# Mutating a helical minibinder against a bacterial amidohydrolase

## The starting design

The starting design was an 86-residue minibinder that laid its first two helices across a patch of helices and loops on the target, a bacterial amidohydrolase. All structures and binding effects described here were predicted by computation, and none was measured.

Target sequence: MKKKGGSMSKKGYRVDCHTHLWRYPGELTDELARETFIMRNKKVDLDITPDMHMAAVAEVDCAIVFGLRAPLTGFFTVNDTVADYVRTHPEKLIGFAAICPTEDNALEEVERAVKELGLRGLKMSPIYGGWDPLDANALAIFARAEDYGLPIMFHQGTTFPRKAPLKYANPVLLEEIALRFPDLKMIIAHLGHPWEAETIVLIRKQPNVFSDISGLFYRPWQFYNSLRLAVEYGVVDKLLFGTDYPVATFEETVEGLHQVVRLSQEMRLPPLPEDLPDQILYRDTLGLLGLSDTVT

Starting binder sequence: SEEEKAEKSRKIYEAIDEYQLPKLEKKAKLNLTHDQILRYITQIEFLLADLEKARDETNDPELREKLQEAYEKMKALYDKYMEMAQ

A model of the two together, with the target as the first chain:
């Protein structure tokens, strides 16, 4: 048995709250594909099959999986594909429905997702879809999600498609949503990058607003700053583990968390807690989102 | 346009009348925490404002009457929640 530092041991139940399933070509446009080089300065596989996704989530006990509906920026994922995949592994997978309020049948698709497809949350993005969170079509969807107990994963923050308007991206735009829908559980992806400070204040103020840490580790100074601010505001317990697969892997994300803690020590910065990676990796995400009964 | 305004008002009415108002009525009968009561009061304040705006903006007299009825029910519920907060 190793005495120290050689391998990570599993210490509890692991949830990856942020993973994708989509097909390319077909569900993503060629225009979007040409823009993906902006994303990480690293080529990322656009075509994600169920077999690839299952391999990518092997190290977690549960993965939340979704596509994205955003016609403006070239995302046309099909919720039936996610639902079919989730049904093959109901003990491990939770599906969220991709919804865009600018589409004529968006509210009907929420109904279908819940009543026919067995999906247990929504994935929505004001910036990718080019819509105002306070638009009447969006508010109708949020009211329905609150009524059905559907958490919403928001991409709130910047993104790479040039058509994606920054004016809808600031996390502060979701504060009124949290006030209007106090029982709606909301997850702000990526700490709302680059508006992490705004996200941290929002999740501190609003009991049912959370954030994930996915997609941040490859910006080490910004990641350190953001986590330090979460520690100072006392909101680490509202941070969820996620990879943003296929953008990053489980291993990269876990190592990124450990690296940022080591960075704070090596640079003699205000420290991050040594157990911060474990606090996030073993967060009771399903309990916080009201999804504990979903995996069978 | 006038058609867009009418459709927005109808969507507001339907969301409130079918989902939010009945849900808040049921919750008023539960053992809510003080914090929950305060958060639902804030929600009701937004709903009253939405109903008032939709009522004032619609040109459809039948929809306006329905919005007024929903407003009055929501106002009574607001008063009930305010009493519970004491």
């Amino acid at each position: 048995m190793k005495k120290k530092g050689g391998s990570m041991s599993k210490k509890g139940y692991r949830v990856d709250c942020h993973t994708h399933l989509w097909r390319y070509p077909g569900e993503l446009t060629d225009e979007l594909a040409r823009e993906t080089f902006i994303m990480r300065n690293k080529k990322v596989d656009l075509d994600i099959t169920p077999d690839m996704h299952m391999a990518a989530v092997a190290e977690v006990d549960c993965a939340i999986v979704f596509g994205l509906r955003a016609p403006l920026t070239g995302f046309f994922t099909v919720n039936d594909t996610v639902a079919d995949y989730v049904r093959t592994h109901p003990e491990k997978l939770i599906g969220f429905a991709a919804i865009c309020p600018t589409e004529d049948n968006a509210l009907e698709e929420v109904e279908r997702a819940v009543k026919e497809l067995g999906l247990r949350g929504l994935k929505m993005s004001p910036i990718y879809g080019g819509w105002d969170p306070l638009d009447a079509n969006a508010l109708a969807i949020f009211a329905r999600a609150e009524d059905y107990g559907l958490p919403i994963m928001f991409h709130q923050g910047t993104t790479f498609p040039r058509k994606a308007p920054l004016k809808y991206a600031n996390p502060v735009l979701l504060e009124e949503i949290a006030l209007r829908f106090p029982d709606l559980k909301m997850i702000i992806a990526h700490l709302g990058h680059p508006w992490e400070a705004e996200t941290i204040v929002l999740i501190r103020k609003q009991p049912n607003v959370f954030s994930d840490i996915s997609g941040l580790f490859y910006r080490p100074w910004q990641f350190y700053n953001s986590l330090r601010l979460a520690v100072e505001y006392g909101v680490v317990d509202k941070l969820l583990f996620g990879t943003d697969y296929p953008v990053a892997t489980f291993e990269e994300t876990v190592e990124g968390l450990h690296q940022v803690v080591r960075l704070s020590q090596e640079m003699r910065l205000p420290p991050l807690p040594e157990d911060l990676p474990d606090q996030i990796l073993y967060r009771d995400t399903l309990g916080l989102l009201g999804l504990s009964d979903t995996v069978t | 346009s006038e058609e867009e305004k009418a459709e927005k008002s109808r969507k507001i009415y339907e969301a409130i009348d079918e989902y939010q108002l009945p849900k808040l009525e049921k919750k008023a009968k539960l053992n809510l925490t003080h914090d929950q009561i305060l958060r639902y009061i804030t929600q009701i304040e937004f709903l009253l404002a939405d109903l008032e705006k939709a009522r004032d903006e619609t040109n459809d007299p039948e929809l306006r009457e329905k919005l007024q009825e929903a407003y009055e029910k929501m106002k009574a519920l607001y008063d009930k929640y305010m009493e519970m907060a004491q």

On binder helix 1, K8 rested against target A136, K11 hydrogen-bonded to N137, Y19 lay against R144 and D147, and Q20 touched A143. Further along, binder K23 and K27 formed salt bridges with target D147 and D183, respectively.

On helix 2, binder R39 reached target P207 and the backbone of P182, while Y40 covered P182 and D183. Binder T42 touched target L179, and Q43 sat among E146, R180 and P182. Binder F46 lay over target E176, L179 and R180, and D50 paired with the charge of R180.

## Variant 1: Y40W

Binder Y40, on helix 2, was changed to tryptophan. The tyrosine had rested on target loop residues P182 and D183 and hydrogen-bonded to D183. The variant came out far behind the starting design in the prediction and was dropped.

Tryptophan still covered both loop residues but made no hydrogen bond to D183, while binder R39 gained one to target Q206. This suggested that aromatic contact alone could not replace a ring with a hydroxyl aimed at the aspartate.

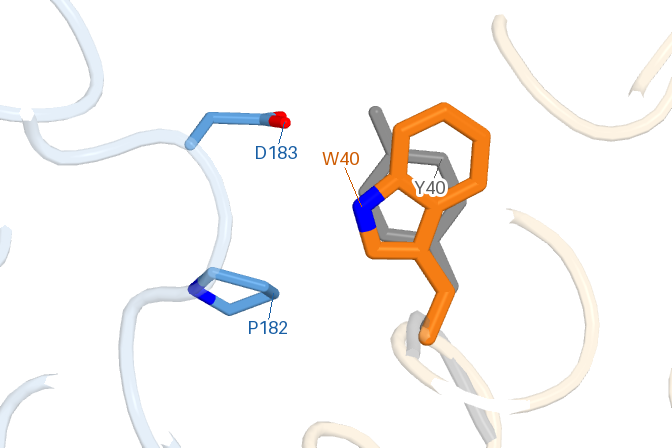
Y40W beside target P182 and D183, with the old side chain in gray, the new one in orange and target residues in blue. Here and below, any dashes link polar atoms that lie close in one sampled model; the text counts only contacts that most of the models share.

## Variant 2: K23R

On helix 1, binder K23, which formed a salt bridge with target D147, became arginine. Predicted binding was improved over the starting design, and K23R was carried forward as the best design so far.

R23 lay against target E146, D147 and D183, with its salt bridges now going to E146 and D183. Elsewhere, binder K11 settled against target N137, and binder Y19 gained a hydrogen bond to target E111. The charge was the same, so the advantage probably came from the broad guanidinium group, which can span neighboring carboxylates more readily than a lysine amine.

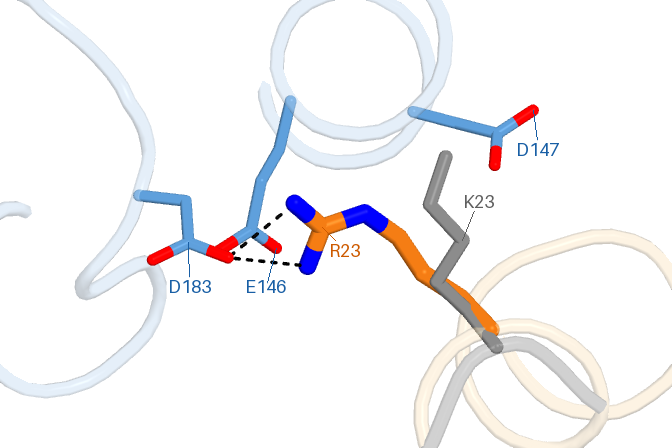
K23R with target E146, D147 and D183.

## Variant 3: Y40N

In the K23R design, asparagine replaced binder Y40, the ring that covered target P182 and hydrogen-bonded to D183. Predicted affinity decreased sharply, and the tyrosine stayed.

N40 only grazed P182, and binder R23 lost its close packing against target D183. Asparagine can donate a hydrogen bond, but it was apparently too short to deliver one to this loop.

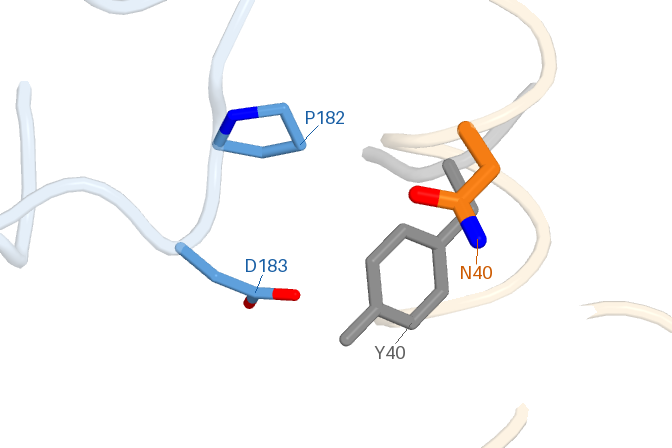
Y40N next to target P182 and D183.

## Variant 4: Y40Q

Glutamine, a longer amide, next took the place of binder Y40 over target P182 and D183. This was a much poorer predicted binder than the K23R design and was not kept.

Q40 made only marginal contact with D183. Binder R39 gained a salt bridge to that aspartate, Y19 traded its hydrogen bond to target E111 for one to D147, and binder K8 and K11 lost packing contacts. A flexible amide seemed unable to supply either the surface of the ring or the placement of its hydroxyl.

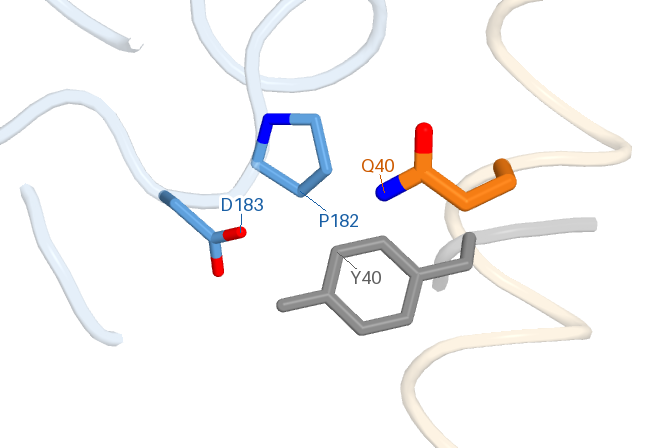
Y40Q alongside target P182 and D183.

## Variant 5: Q43R

Binder Q43, on helix 2, was mutated to arginine. The glutamine had hydrogen-bonded to target E146 and the backbone of R180 while nestling against R180 and P182. The mutation was predicted to weaken binding greatly relative to the K23R design, so it was discarded.

R43 formed a salt bridge with E146 and kept the backbone bond, but it no longer rested on P182. On helix 1, binder Y19 gained contacts with target A143 and D147, while K8 and K11 lost theirs with A136 and N137. Accommodating the larger side chain may have disturbed the fit well beyond this position.

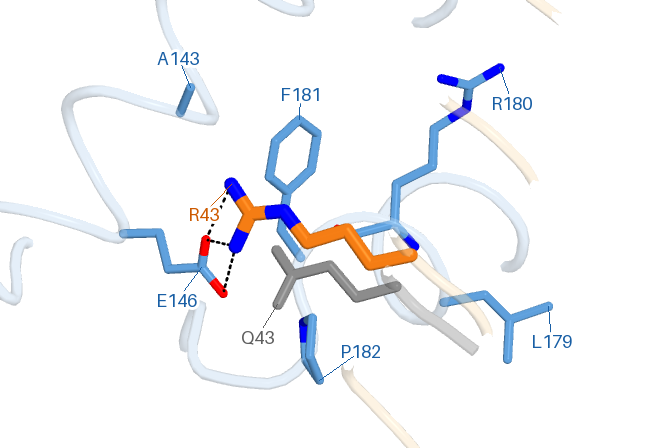
Q43R among target residues including E146, R180 and P182.

## Variant 6: Q43K

Lysine was then tried in place of binder Q43, the link between target E146 and the R180 backbone. Predicted binding was reduced compared with the K23R design, and glutamine was retained.

K43 paired with E146, held the backbone bond and touched P182, but no longer lay against R180. Binder R23 lost its own salt bridge to E146 and its packing against D183, so the lysine may have competed with it. Both positive replacements pointed to a site better suited to a compact, neutral amide.

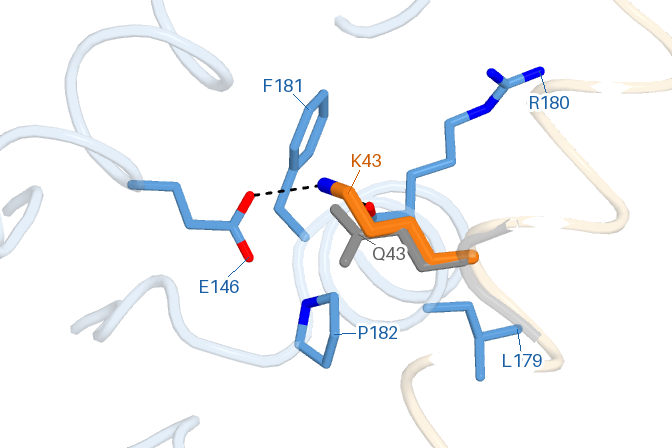
Q43K with target E146, L179, R180, F181 and P182.

## Variant 7: Y40W on the K23R design

Tryptophan again replaced binder Y40, whose hydrogen-bond partner, target D183, was now shared with binder R23. The variant fell far behind the best design so far in the prediction and was set aside.

The binder shifted on the target, and W40 left P182 and D183 to lie against E146. Binder K27 and R39 formed salt bridges with target D147 and D183, respectively, but K8 and K11 lost their hold on A136 and N137. With either residue at position 23, tryptophan failed to reproduce the tyrosine's bond to D183, a plausible common cause.

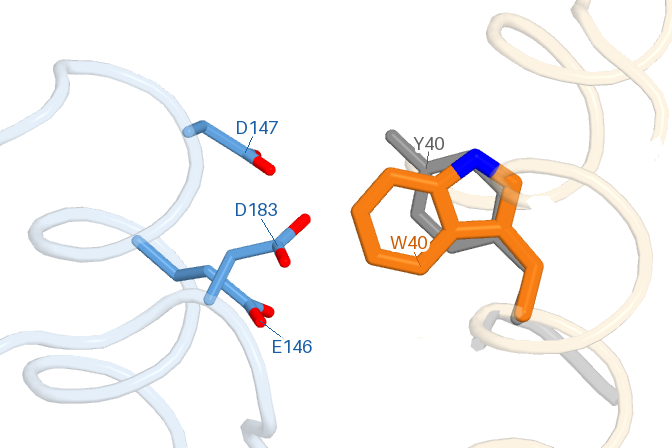
Y40W with target E146, D147 and D183, with the old binder laid onto the new pose.

## Variant 8: F46A

Binder F46, whose ring extended from helix 2 across target E176, L179 and R180, was changed to alanine. Predicted affinity decreased steeply against the K23R design, and the mutation was rejected.

The variant could not be placed reliably on the target, so its contacts could not be read. The ring had probably provided an important nonpolar contact, covering the leucine and the hydrocarbon portions of its charged neighbors, which a methyl group could not do.

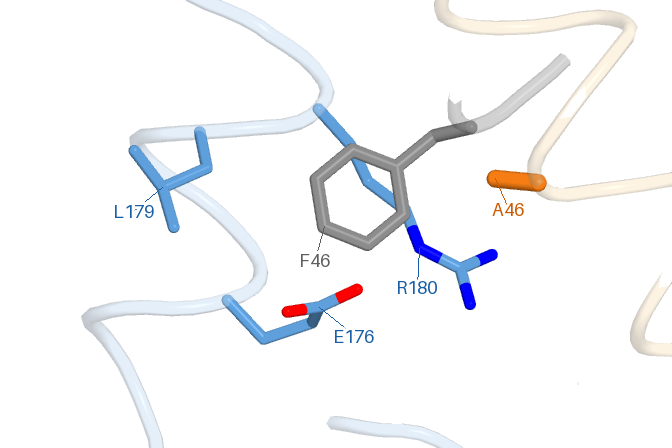
F46A with target E176, L179 and R180.

## Variant 9: Y19H

Histidine replaced binder Y19 on helix 1. In the K23R design, the tyrosine had hydrogen-bonded to target E111 and R144 and leaned on R144 and D147. The variant came out ahead in the prediction, making Y19H/K23R the best design so far.

H19 stayed against R144 and D147, added contact with target Y148, and hydrogen-bonded to D147 in place of the earlier partners. The smaller ring, with polar atoms in the ring itself, probably fitted more closely against this target helix.

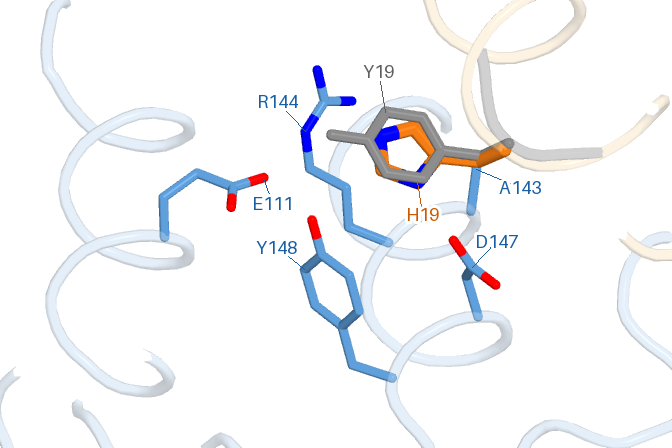
Y19H amid target E111, A143, R144, D147 and Y148.

## Variant 10: K29E

Binder K29, a helix 1 residue with no lasting target contact, was switched to glutamate. Predicted binding was essentially unchanged from Y19H/K23R, and the mutation was not carried forward.

E29 did not engage the target either. The charge reversal was presumably too far from the interface to matter.

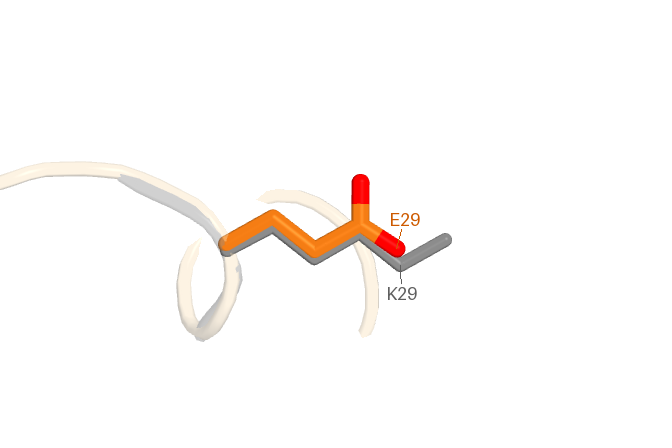
K29E on the binder, with no target residue near enough to be drawn.

## Variant 11: E18L

Leucine was substituted for binder E18, which only brushed target R144 and D147 from helix 1. The prediction put this variant about level with the best design so far, so E18 remained.

L18 made just a glancing contact with D147. At the rim of the interface, the leucine probably found little surface to bury, and the glutamate had little to lose.

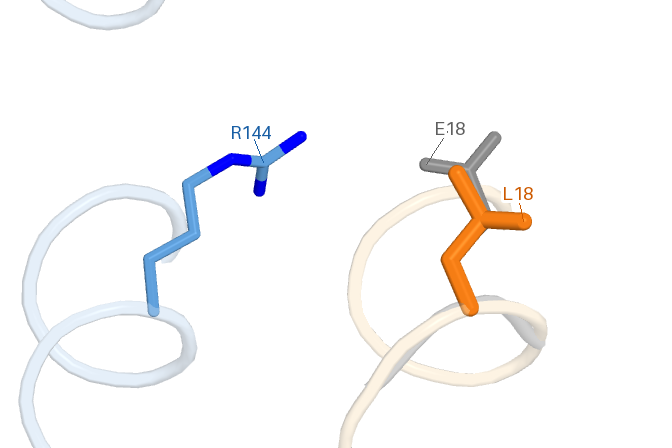
E18L near target R144.

## Variant 12: F46W

Binder F46, lying over target E176, L179 and R180, was enlarged to tryptophan. The result was a poorer predicted binder than Y19H/K23R and was not kept.

W46 still met E176 and R180 but lost L179. Binder R39 gained a salt bridge to target D183, and binder K11 no longer pressed against target N137. The fused ring likely could not sit as the phenyl ring had, giving up the most hydrophobic of its partners.

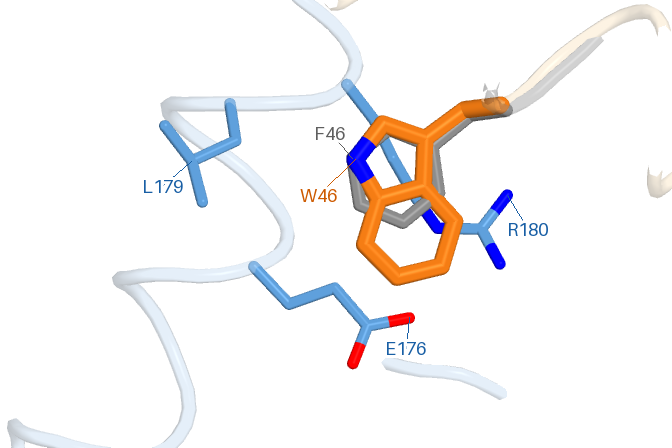
F46W beside target E176, L179 and R180.

## Variant 13: F46Y

Mutating binder F46 to tyrosine added a hydroxyl to the ring that covered target E176, L179 and R180. Predicted affinity stayed about the same, and Y19H/K23R remained the best design so far.

Y46 kept the same partners, including L179. Taken with the alanine and tryptophan variants, this suggested that the six-membered ring was what mattered, and that the hydroxyl was merely tolerated.

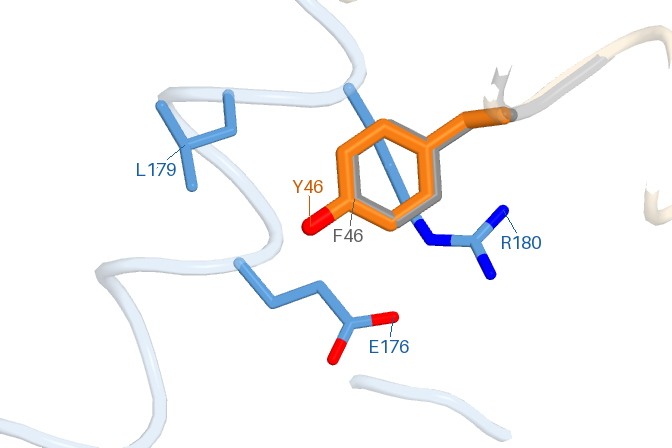
F46Y alongside target E176, L179 and R180.

## Variant 14: Q20M

Binder Q20, which touched target A143 from helix 1, became methionine. Relative to Y19H/K23R, predicted binding was greatly reduced, and the mutation was dropped.

M20 reached target F181 as well as A143, and the binder moved into a different position. Binder H19 picked up target L107 and R23 gained a salt bridge to D147, while K8 and K11 lost their contacts with A136 and N137. The nonpolar side chain may have favored a local contact at the expense of the wider fit of helix 1.

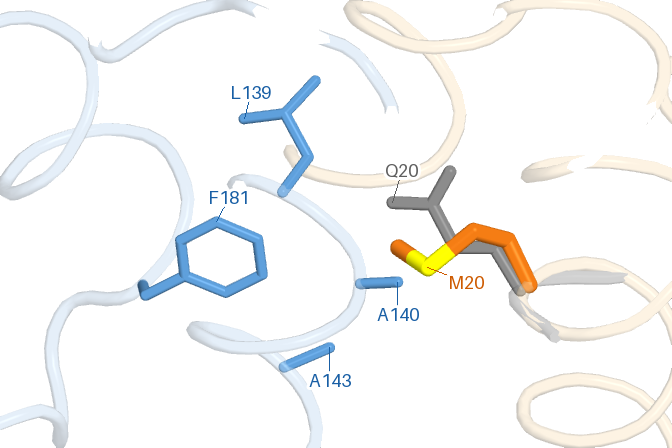
Q20M with target L139, A140, A143 and F181, with the old binder superimposed on the new pose.

## Variant 15: D50Q

Binder D50, on helix 2, had formed a salt bridge with target R180 and was replaced by neutral glutamine. The change was predicted to weaken binding severely compared with the best design so far, and aspartate was kept.

No dependable binding arrangement emerged, leaving no new contacts to inspect. Loss of the charge pairing with R180 was the likeliest cause, although this mutation changed side-chain length as well.

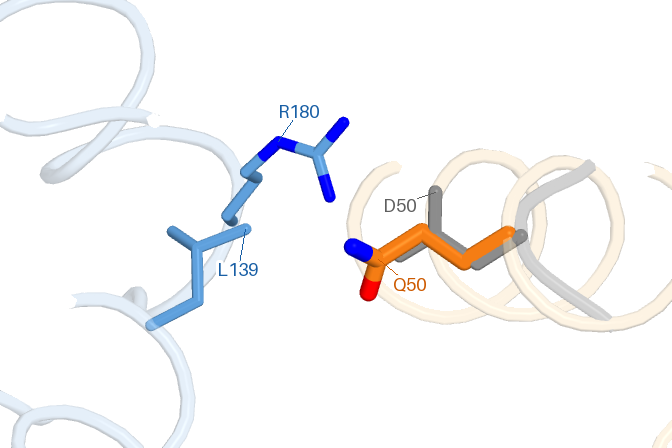
D50Q with target L139 and R180, with the variant laid onto the earlier design's pose.

## The final design: Y19H/K23R

The best design overall carried Y19H/K23R, and each mutation had improved predicted binding in its own step. It was a far better predicted binder than the starting design, and its interface was modelled with confidence.

Final binder sequence: SEEEKAEKSRKIYEAIDEHQLPRLEKKAKLNLTHDQILRYITQIEFLLADLEKARDETNDPELREKLQEAYEKMKALYDKYMEMAQ

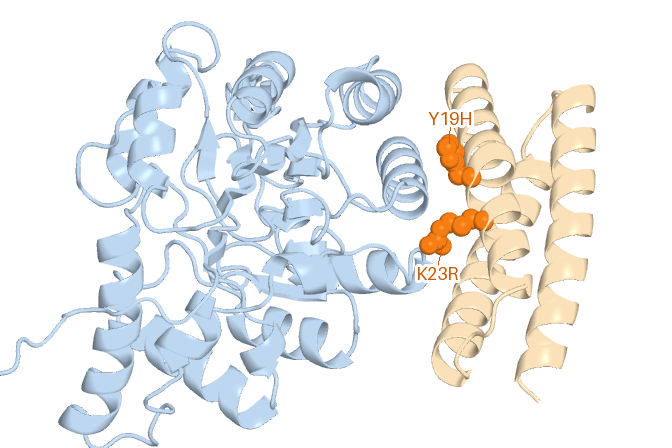
The whole final complex, with the target in pale blue, the binder in pale orange and the side chains that differ from the start as orange spheres.

## What this target wants from a binder

On binder helix 1, the predictions favored side chains shaped to the target's acidic patch: arginine at 23 to span E146 and D183, and histidine at 19 to bond with D147 beside R144 and Y148. Glutamine was strongly preferred to methionine at 20. The mutations tried at binder positions 18 and 29 made little difference.

On helix 2, they favored tyrosine at 40, with its ring against target P182 and a hydrogen bond to D183, and neutral glutamine at 43, linking target E146 to the R180 backbone. Position 46 suited phenylalanine or tyrosine over target L179, and position 50 suited aspartate opposite target R180.

The predictions argued against tryptophan or amides at 40, positive residues at 43, alanine or tryptophan at 46, and glutamine at 50. Several poorer predicted binders gained a salt bridge while losing contacts made by binder K8 or K11, positions that were never mutated themselves. A new charge pair was therefore best judged by what happened across the whole modelled interface.